The target is adenylate kinase from Enterococcus.

Target sequence: MRRNTKKAKFFIALVKKYQMSPFYSFEILKEIYLYKVTDREISGLLNALKNDELLETNQKRITRSGRVQYIWKLTEKGMIEYHRLMEL

Starting binder, a nanobody numbered sequentially along its chain: QVQLVESGGGLVQAGDSLRLSCAASGLTFRRYAMGWFRQAPGREREFVASISWSGYTLYGTDSVKGRFAISRDNAKNTMYLQMNSLKPEDTAVYYCAAFILLPGGGYEFYWGQGTQVTVSS

Here is the predicted structure of the unmutated complex.
Amino acid sequence: MRRNTKKAKFFIALVKKYQMSPFYSFEILKEIYLYKVTDREISGLLNALKNDELLETNQKRITRSGRVQYIWKLTEKGMIEYHRLMEL
Amino acid sequence: QVQLVESGGGLVQAGDSLRLSCAASGLTFRRYAMGWFRQAPGREREFVASISWSGYTLYGTDSVKGRFAISRDNAKNTMYLQMNSLKPEDTAVYYCAAFILLPGGGYEFYWGQGTQVTVSS
Repeated sequence: MRRNTKKAKFFIALVKKYQMSPFYSFEILKEIYLYKVTDREISGLLNALKNDELLETNQKRITRSGRVQYIWKLTEKGMIEYHRLMEL
Repeated sequence: QVQLVESGGGLVQAGDSLRLSCAASGLTFRRYAMGWFRQAPGREREFVASISWSGYTLYGTDSVKGRFAISRDNAKNTMYLQMNSLKPEDTAVYYCAAFILLPGGGYEFYWGQGTQVTVSS
């Protein structure tokens, strides 16, 4: 992954905030406000990182309003990629 | 030939501290990241912490973050895990690892033999 892309910046910010702890997508808007991203952009970036095997999602919950919220986590490959990006 | 040798494990009481060390040899001119994993009997191996060559860190669960501190001394090819406020649930075999992403998208991952940490209540 190239360091100066929107995807790379989003990934680095996620890892710095959540590390290897699981998180919900709604927390990203609350915690990573500086990136000026919409809900659709966040879903697209999360899925791109999942397709790269840098993130995974195996669980979900349903909110009081009936919305599905996926639980995301950094993979081991994602941990290795983070360390690579931080040495660039 | 890559070798990773852990030390510093032992039997301690809840609330005690331990410092684990991992001495690395045979790593070539590559700037490997290093980390600690642990495995308790009947459980899957769990990520504890990792550190890049330049010192960027990652930590596993919130219960580890704030109690454990990873560091490295590149001049000695040695990585450390300072474990404070130990709890019985920290009881596990602790493994040192060294890893790097390869050109072409694969990665190398090397493991130590493990050191036992036992925390009694």

Every structure and outcome here is a computed prediction, and none has been tested by experiment.

In round 1, with binder tyrosine 56 changed to proline, affinity for the target is predicted to increase. Both residues rest against target Met86 from the binder's CDR2 loop. Nearby, binder Ser52 trades its hydrogen bond to target Glu87 for one to His83, while binder Leu101 leaves target Ile80. Proline restricts the backbone, so it may hold this loop in a shape that suits the target helix. Pro56 enters the running best.

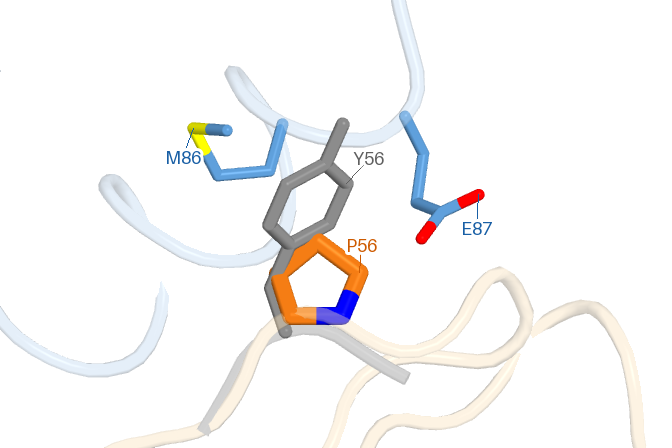
Tyrosine 56 to proline, with the old side chain in gray, the new one in orange, and target Met86 and Glu87 in blue. Each close-up shows one of several predicted models, with close polar atoms joined by dashes; the text counts only contacts that most of the models share.

Upon changing phenylalanine 29 to tyrosine in round 2, the complex is predicted to form about as readily. Neither residue makes steady contact from this CDR1 position, so the added hydroxyl has no evident partner on the target. Some contacts lapse elsewhere, including binder Phe99 with target Ile80, at no clear cost. Phe29 stays.

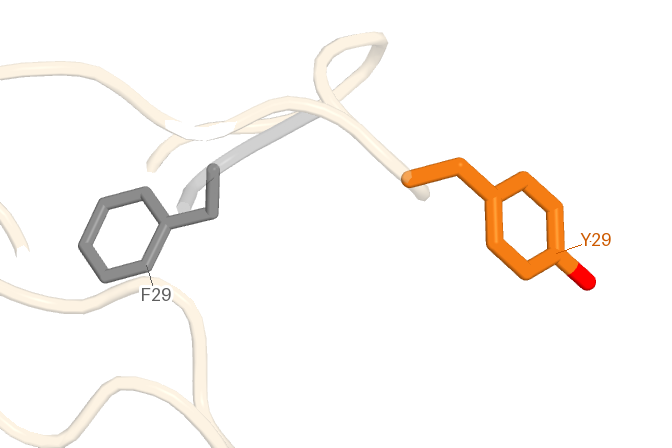
Phenylalanine 29 to tyrosine, with the old binder laid onto the new pose and no target residue close enough to draw.

For serine 54 to proline, in round 3, predicted binding is much lower. Binder Ser54, in CDR2, hydrogen-bonds to target Glu87 through both its backbone and its side chain. Proline has neither a backbone NH nor a hydroxyl to offer a carboxylate, and it keeps no steady contact. Losing these bonds probably explains the drop, and Ser54 is retained.

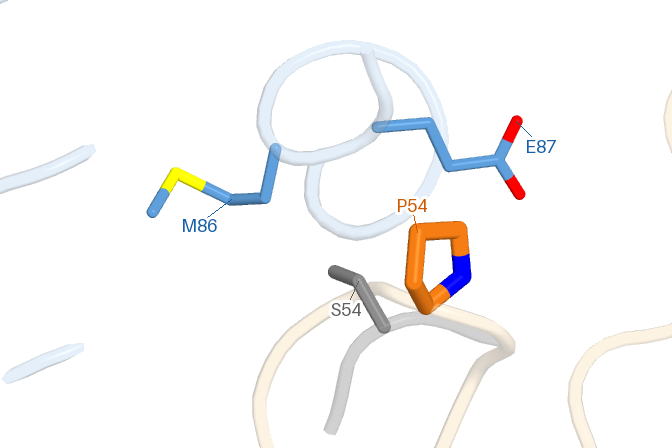
Serine 54 to proline, beside target Met86 and Glu87.

In the modelled complex of round 4, the alanine 33 to isoleucine variant binds more favorably than the running best. Binder Ala33, in CDR1, touches only target His83, whereas isoleucine also reaches Ile80. The larger hydrophobic side chain plausibly fills space against the helix. Binder Ser50 gains contact with target Met79 and binder Ser52 regains its bond to target Glu87, although binder Leu58 and Phe99 leave target His83. Ile33 is carried forward with Pro56.

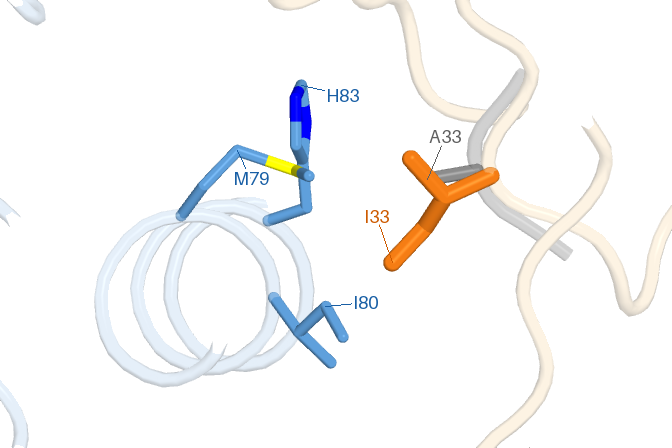
Alanine 33 to isoleucine, with target Met79, Ile80 and His83.

Predicted binding after the round 5 change, leucine 101 to tyrosine, deteriorates. This CDR3 position keeps its contacts with target Ile80 and Arg84, and tyrosine adds hydrogen bonds to the backbone and side chain of target Glu81. However, binder Ile33 loses target Ile80. New hydrogen bonds must compete with water, and these may not repay the disturbed packing. Leu101 stays.

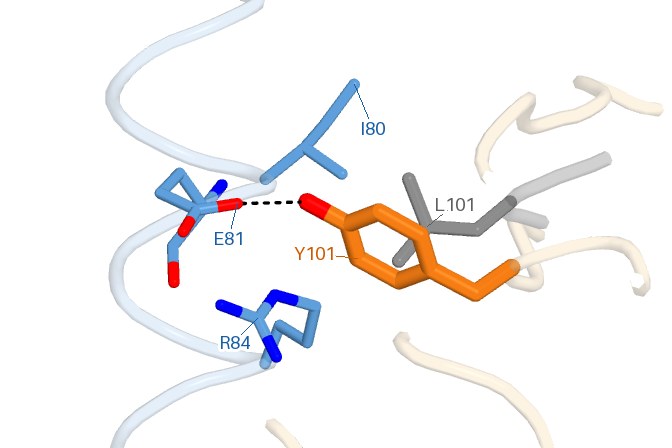
Leucine 101 to tyrosine, with target Ile80, Glu81 and Arg84.

Round 6, phenylalanine 99 to histidine, is a predicted regression from the running best. Binder Phe99, in CDR3, lies against target Met79 and Ile80, while histidine retains only Ile80. A smaller, more polar ring is probably a poorer cover for this hydrophobic patch. The running best keeps Phe99.

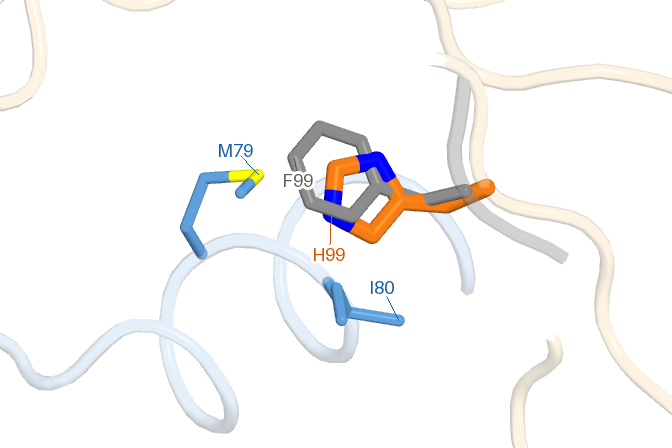
Phenylalanine 99 to histidine, beside target Met79 and Ile80.

With leucine 58 changed to isoleucine in round 7, affinity is expected to stay about where it is. Binder Leu58, in CDR2, sits among target Val15, Gln19, Met79 and Tyr82. Isoleucine keeps these neighbors and adds target Met20 and His83. The isomers seem to serve about equally well, so touching more residues need not mean a better fit. The change is not adopted.

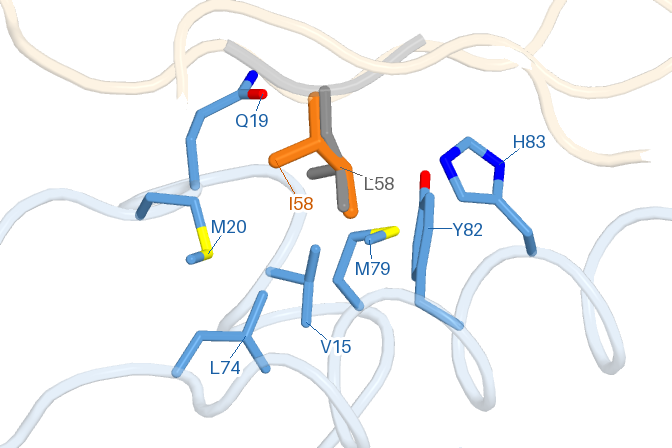
Leucine 58 to isoleucine, among target Val15, Gln19, Met20, Met79, Tyr82 and His83.

Upon changing tyrosine 107 to phenylalanine in round 8, the modelled complex forms about as readily as before. Either ring lies against target Lys77 and Ile80 from CDR3. This suggests that the ring supplies the contact and the hydroxyl matters little. Tyr107 remains.

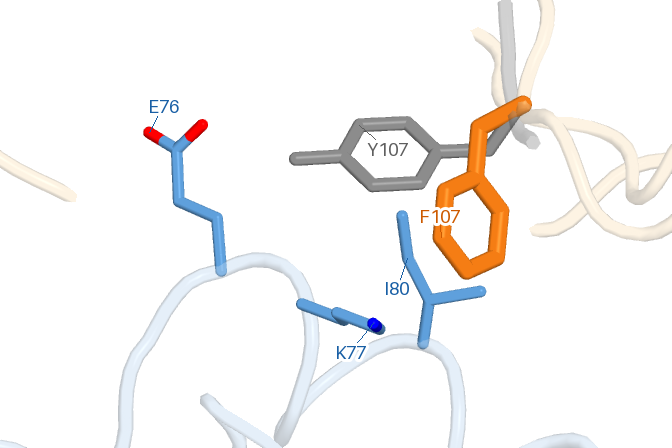
Tyrosine 107 to phenylalanine, with target Glu76, Lys77 and Ile80.

For proline 56 to asparagine, in round 9, computed binding is lower. Where proline sits against target Met86, asparagine only grazes Met86 and His83. Binder Ser52 also loses its hydrogen bond to target His83, and the backbone of binder Trp53 loses its bond to target Glu87. These wider losses fit the idea that proline organizes the loop, and Pro56 is kept.

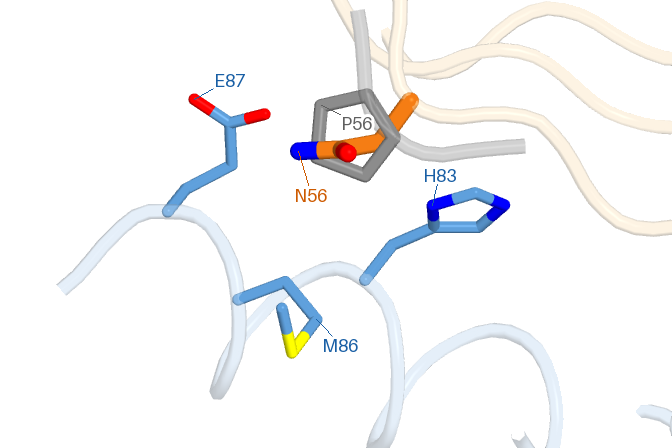
Proline 56 to asparagine, with target His83, Met86 and Glu87.

As modelled in round 10, the glycine 55 to tyrosine variant binds far less favorably than the running best. Both residues merely brush target Glu87, yet the bonds from binder Ser52 to target His83 and from the binder's Trp53 backbone to target Glu87 disappear. Glycine allows backbone angles that other residues resist, and this part of CDR2 may need them. Gly55 stays.

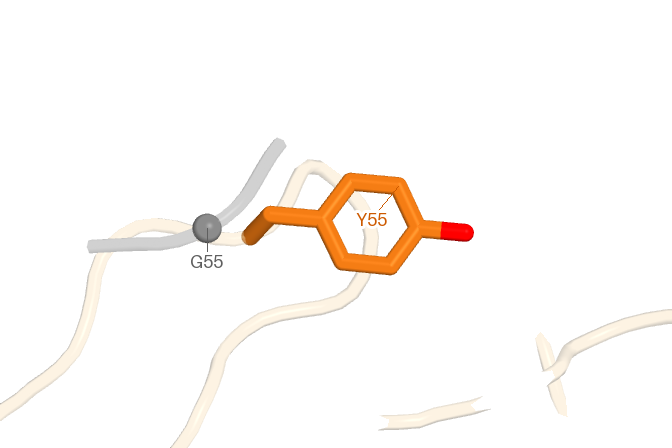
Glycine 55 to tyrosine, with no target residue close enough to draw.

Predicted binding after serine 50 is changed to aspartate, in round 11, deteriorates sharply. Binder Ser50, in CDR2, fits against target Met79 and His83 and hydrogen-bonds to the histidine. The variant cannot be placed reliably on the target, so there are no new contacts to interpret. One possible cause is the cost of burying a charge where a small neutral group sits. Ser50 is retained.

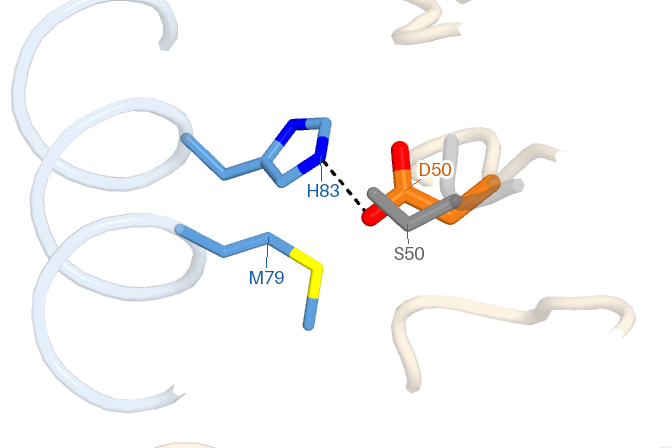
Serine 50 to aspartate, with target Met79 and His83.

Round 12, phenylalanine 109 to tryptophan, is computed to be a step back from the running best. Binder Phe109, in CDR3, only skims target Glu76 and Ile80, while tryptophan settles against Met79 and Ile80. Meanwhile binder Ile33, Ser50 and Ser52 lose their packing against target Ile80, Met79 and His83, respectively. The bulkier ring appears to gain its contacts at its neighbors' expense, and Phe109 stays.

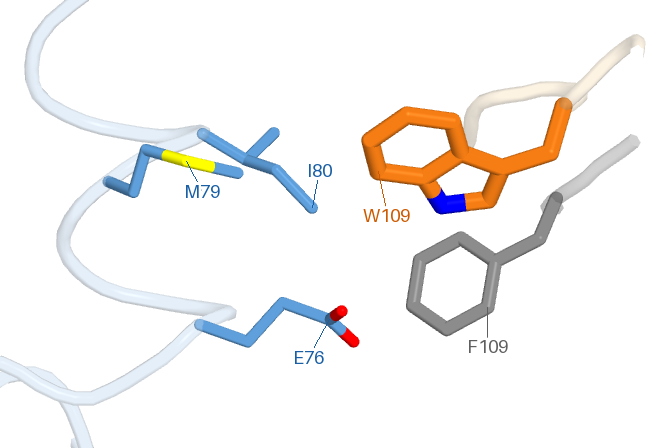
Phenylalanine 109 to tryptophan, with target Glu76, Met79 and Ile80.

With serine 52 changed to asparagine in round 13, affinity is predicted to fall steeply. Binder Ser52 touches and hydrogen-bonds to target His83 and Glu87. Asparagine still bonds to both, now reaching the backbone of His83. But binder Trp53 and Ser54 lose their backbone bonds to target Glu87, even as the Trp53 side chain gains a bond to it. The longer residue probably disrupts the loop's close fit around the glutamate. Ser52 is kept.

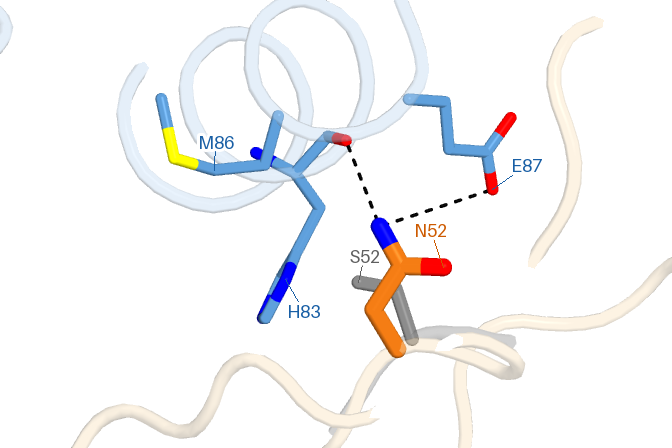
Serine 52 to asparagine, with target His83, Met86 and Glu87.

Upon changing glycine 55 to proline in round 14, the complex is predicted to form far less readily. Glycine has only glancing contact with target Glu87, and the variant yields no trustworthy bound structure, so contacts cannot explain the result. As with tyrosine here, a loss of backbone freedom is a reasonable inference. Gly55 remains.

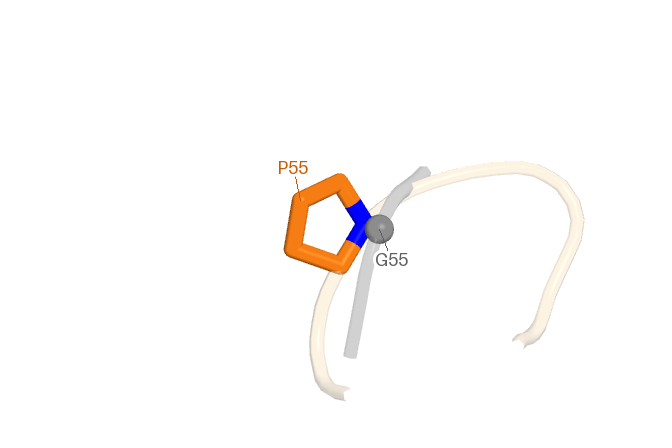
Glycine 55 to proline, with no target residue near enough to appear.

For tryptophan 53 to histidine, in round 15, predicted binding holds roughly steady. Either CDR2 residue hydrogen-bonds to target Glu87 through its backbone. That bond does not require a particular ring, which probably explains the tolerance. The running best keeps Trp53.

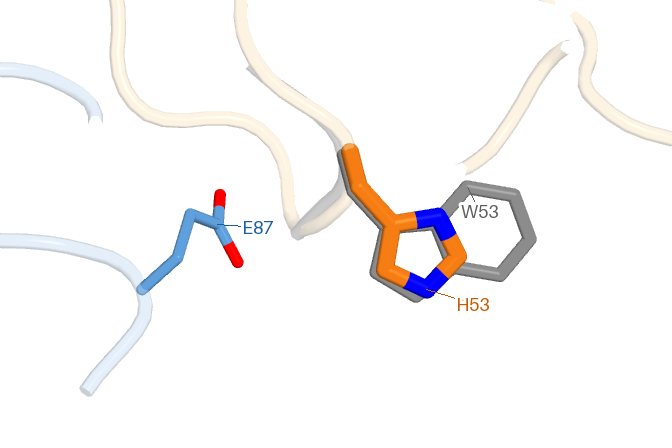
Tryptophan 53 to histidine, beside target Glu87.

In the computed complex of round 16, the proline 56 to valine variant binds less favorably than the running best. Valine preserves the contact with target Met86. As with asparagine, however, binder Ser52 loses its bond to target His83 and binder Trp53 its backbone bond to target Glu87. Hydrophobic contact alone thus seems insufficient, pointing again to proline's constraint on the backbone. Pro56 stays.

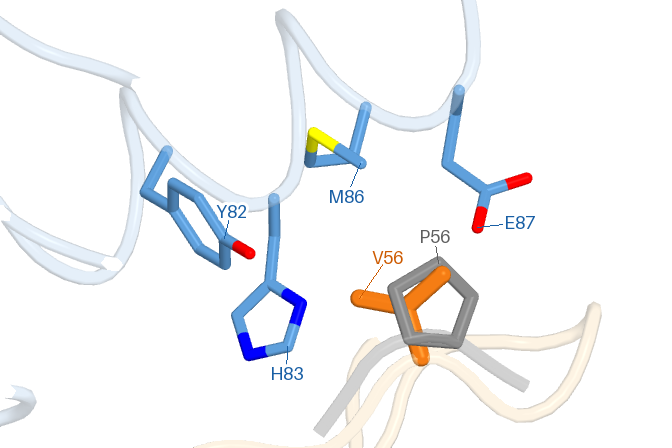
Proline 56 to valine, with target Tyr82, His83, Met86 and Glu87.

Predicted binding after the round 17 change, leucine 58 to valine, improves. Valine keeps target Gln19, Met79 and Tyr82, gives up Val15 and gains His83, while binder framework residue Phe37 meets target Glu76. Neither gain clearly explains the result, since isoleucine also reaches His83 and the Phe37 contact also appears in variants that fare no better. Perhaps the smaller side chain lets the surfaces settle together more easily. Val58 joins the running best.

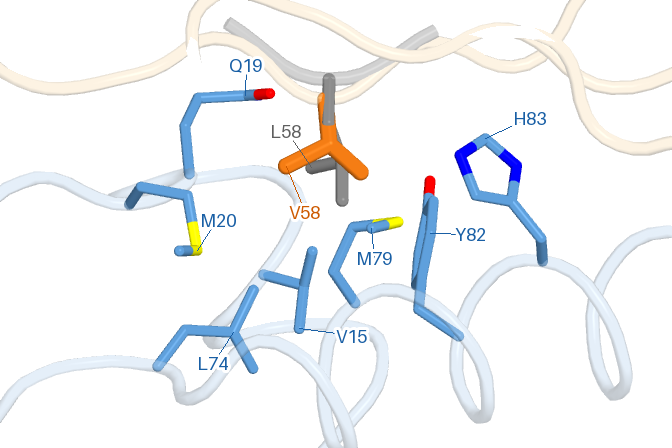
Leucine 58 to valine, among target Val15, Gln19, Met20, Met79, Tyr82 and His83.

Round 18, serine 52 to aspartate, is a large predicted regression from the running best. Serine hydrogen-bonds to target His83 and Glu87, whereas the variant has no dependable placement. Aspartate lacks serine's hydrogen-bond donor and would put a negative charge beside the glutamate. Since neutral asparagine also fares badly, size probably matters as well. Ser52 is retained.

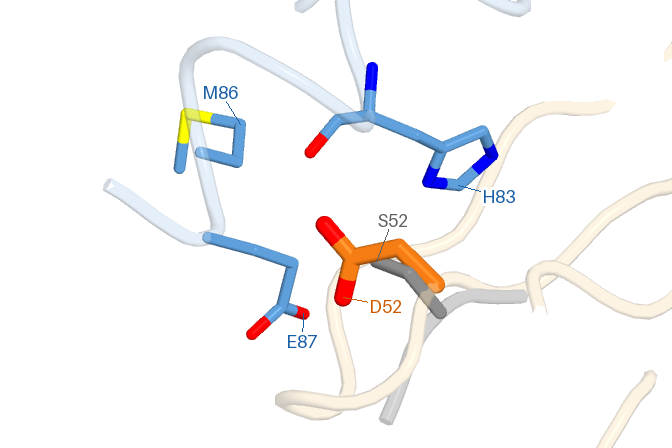
Serine 52 to aspartate, with the variant laid onto the earlier design's pose beside target His83, Met86 and Glu87.

The best design overall combines tyrosine 56 to proline, alanine 33 to isoleucine and leucine 58 to valine. It is predicted to bind far better than the starting nanobody, and its interface is modelled with confidence.

Final sequence: QVQLVESGGGLVQAGDSLRLSCAASGLTFRRYIMGWFRQAPGREREFVASISWSGPTVYGTDSVKGRFAISRDNAKNTMYLQMNSLKPEDTAVYYCAAFILLPGGGYEFYWGQGTQVTVSS

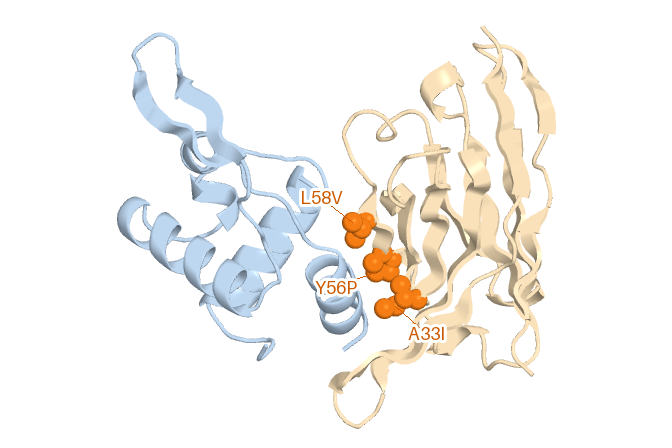
The whole final complex, with the target in pale blue, the binder in pale orange, and the changed side chains Ile33, Pro56 and Val58 as orange spheres.

The predictions favor a binder that fits closely along the target helix bearing Met79, Ile80, His83, Met86 and Glu87. Its polar core lies in CDR2, where small hydroxyl side chains suit positions 50, 52 and 54. Together with the backbone at binder positions 53 and 54, these serines hydrogen-bond to target His83 and Glu87. Glycine at 55 and proline at 56 are preferred, probably because they shape that loop.

Around this core, the predictions favor hydrophobic side chains of carefully matched size: isoleucine at binder position 33 against target Ile80 and His83, and valine at 58 against target Gln19, Met79, Tyr82 and His83. Binder Phe37, Phe47, Tyr59 and Asp62 extend the interface, though no round varies them. In CDR3, Leu101 meets target Arg84, and either tyrosine or phenylalanine at 107 covers target Ile80. Phenylalanine is preferred to the alternatives tried at binder positions 99 and 109, although neither is a steady contact in the final complex.

The changes to avoid, on these predictions, are aspartate at binder positions 50 or 52, even a modestly longer side chain at 52, proline at 54, and replacement of Gly55 or Pro56. Larger rings at 101 and 109 are also disfavored, apparently because their new contacts disturb packing that is already in place.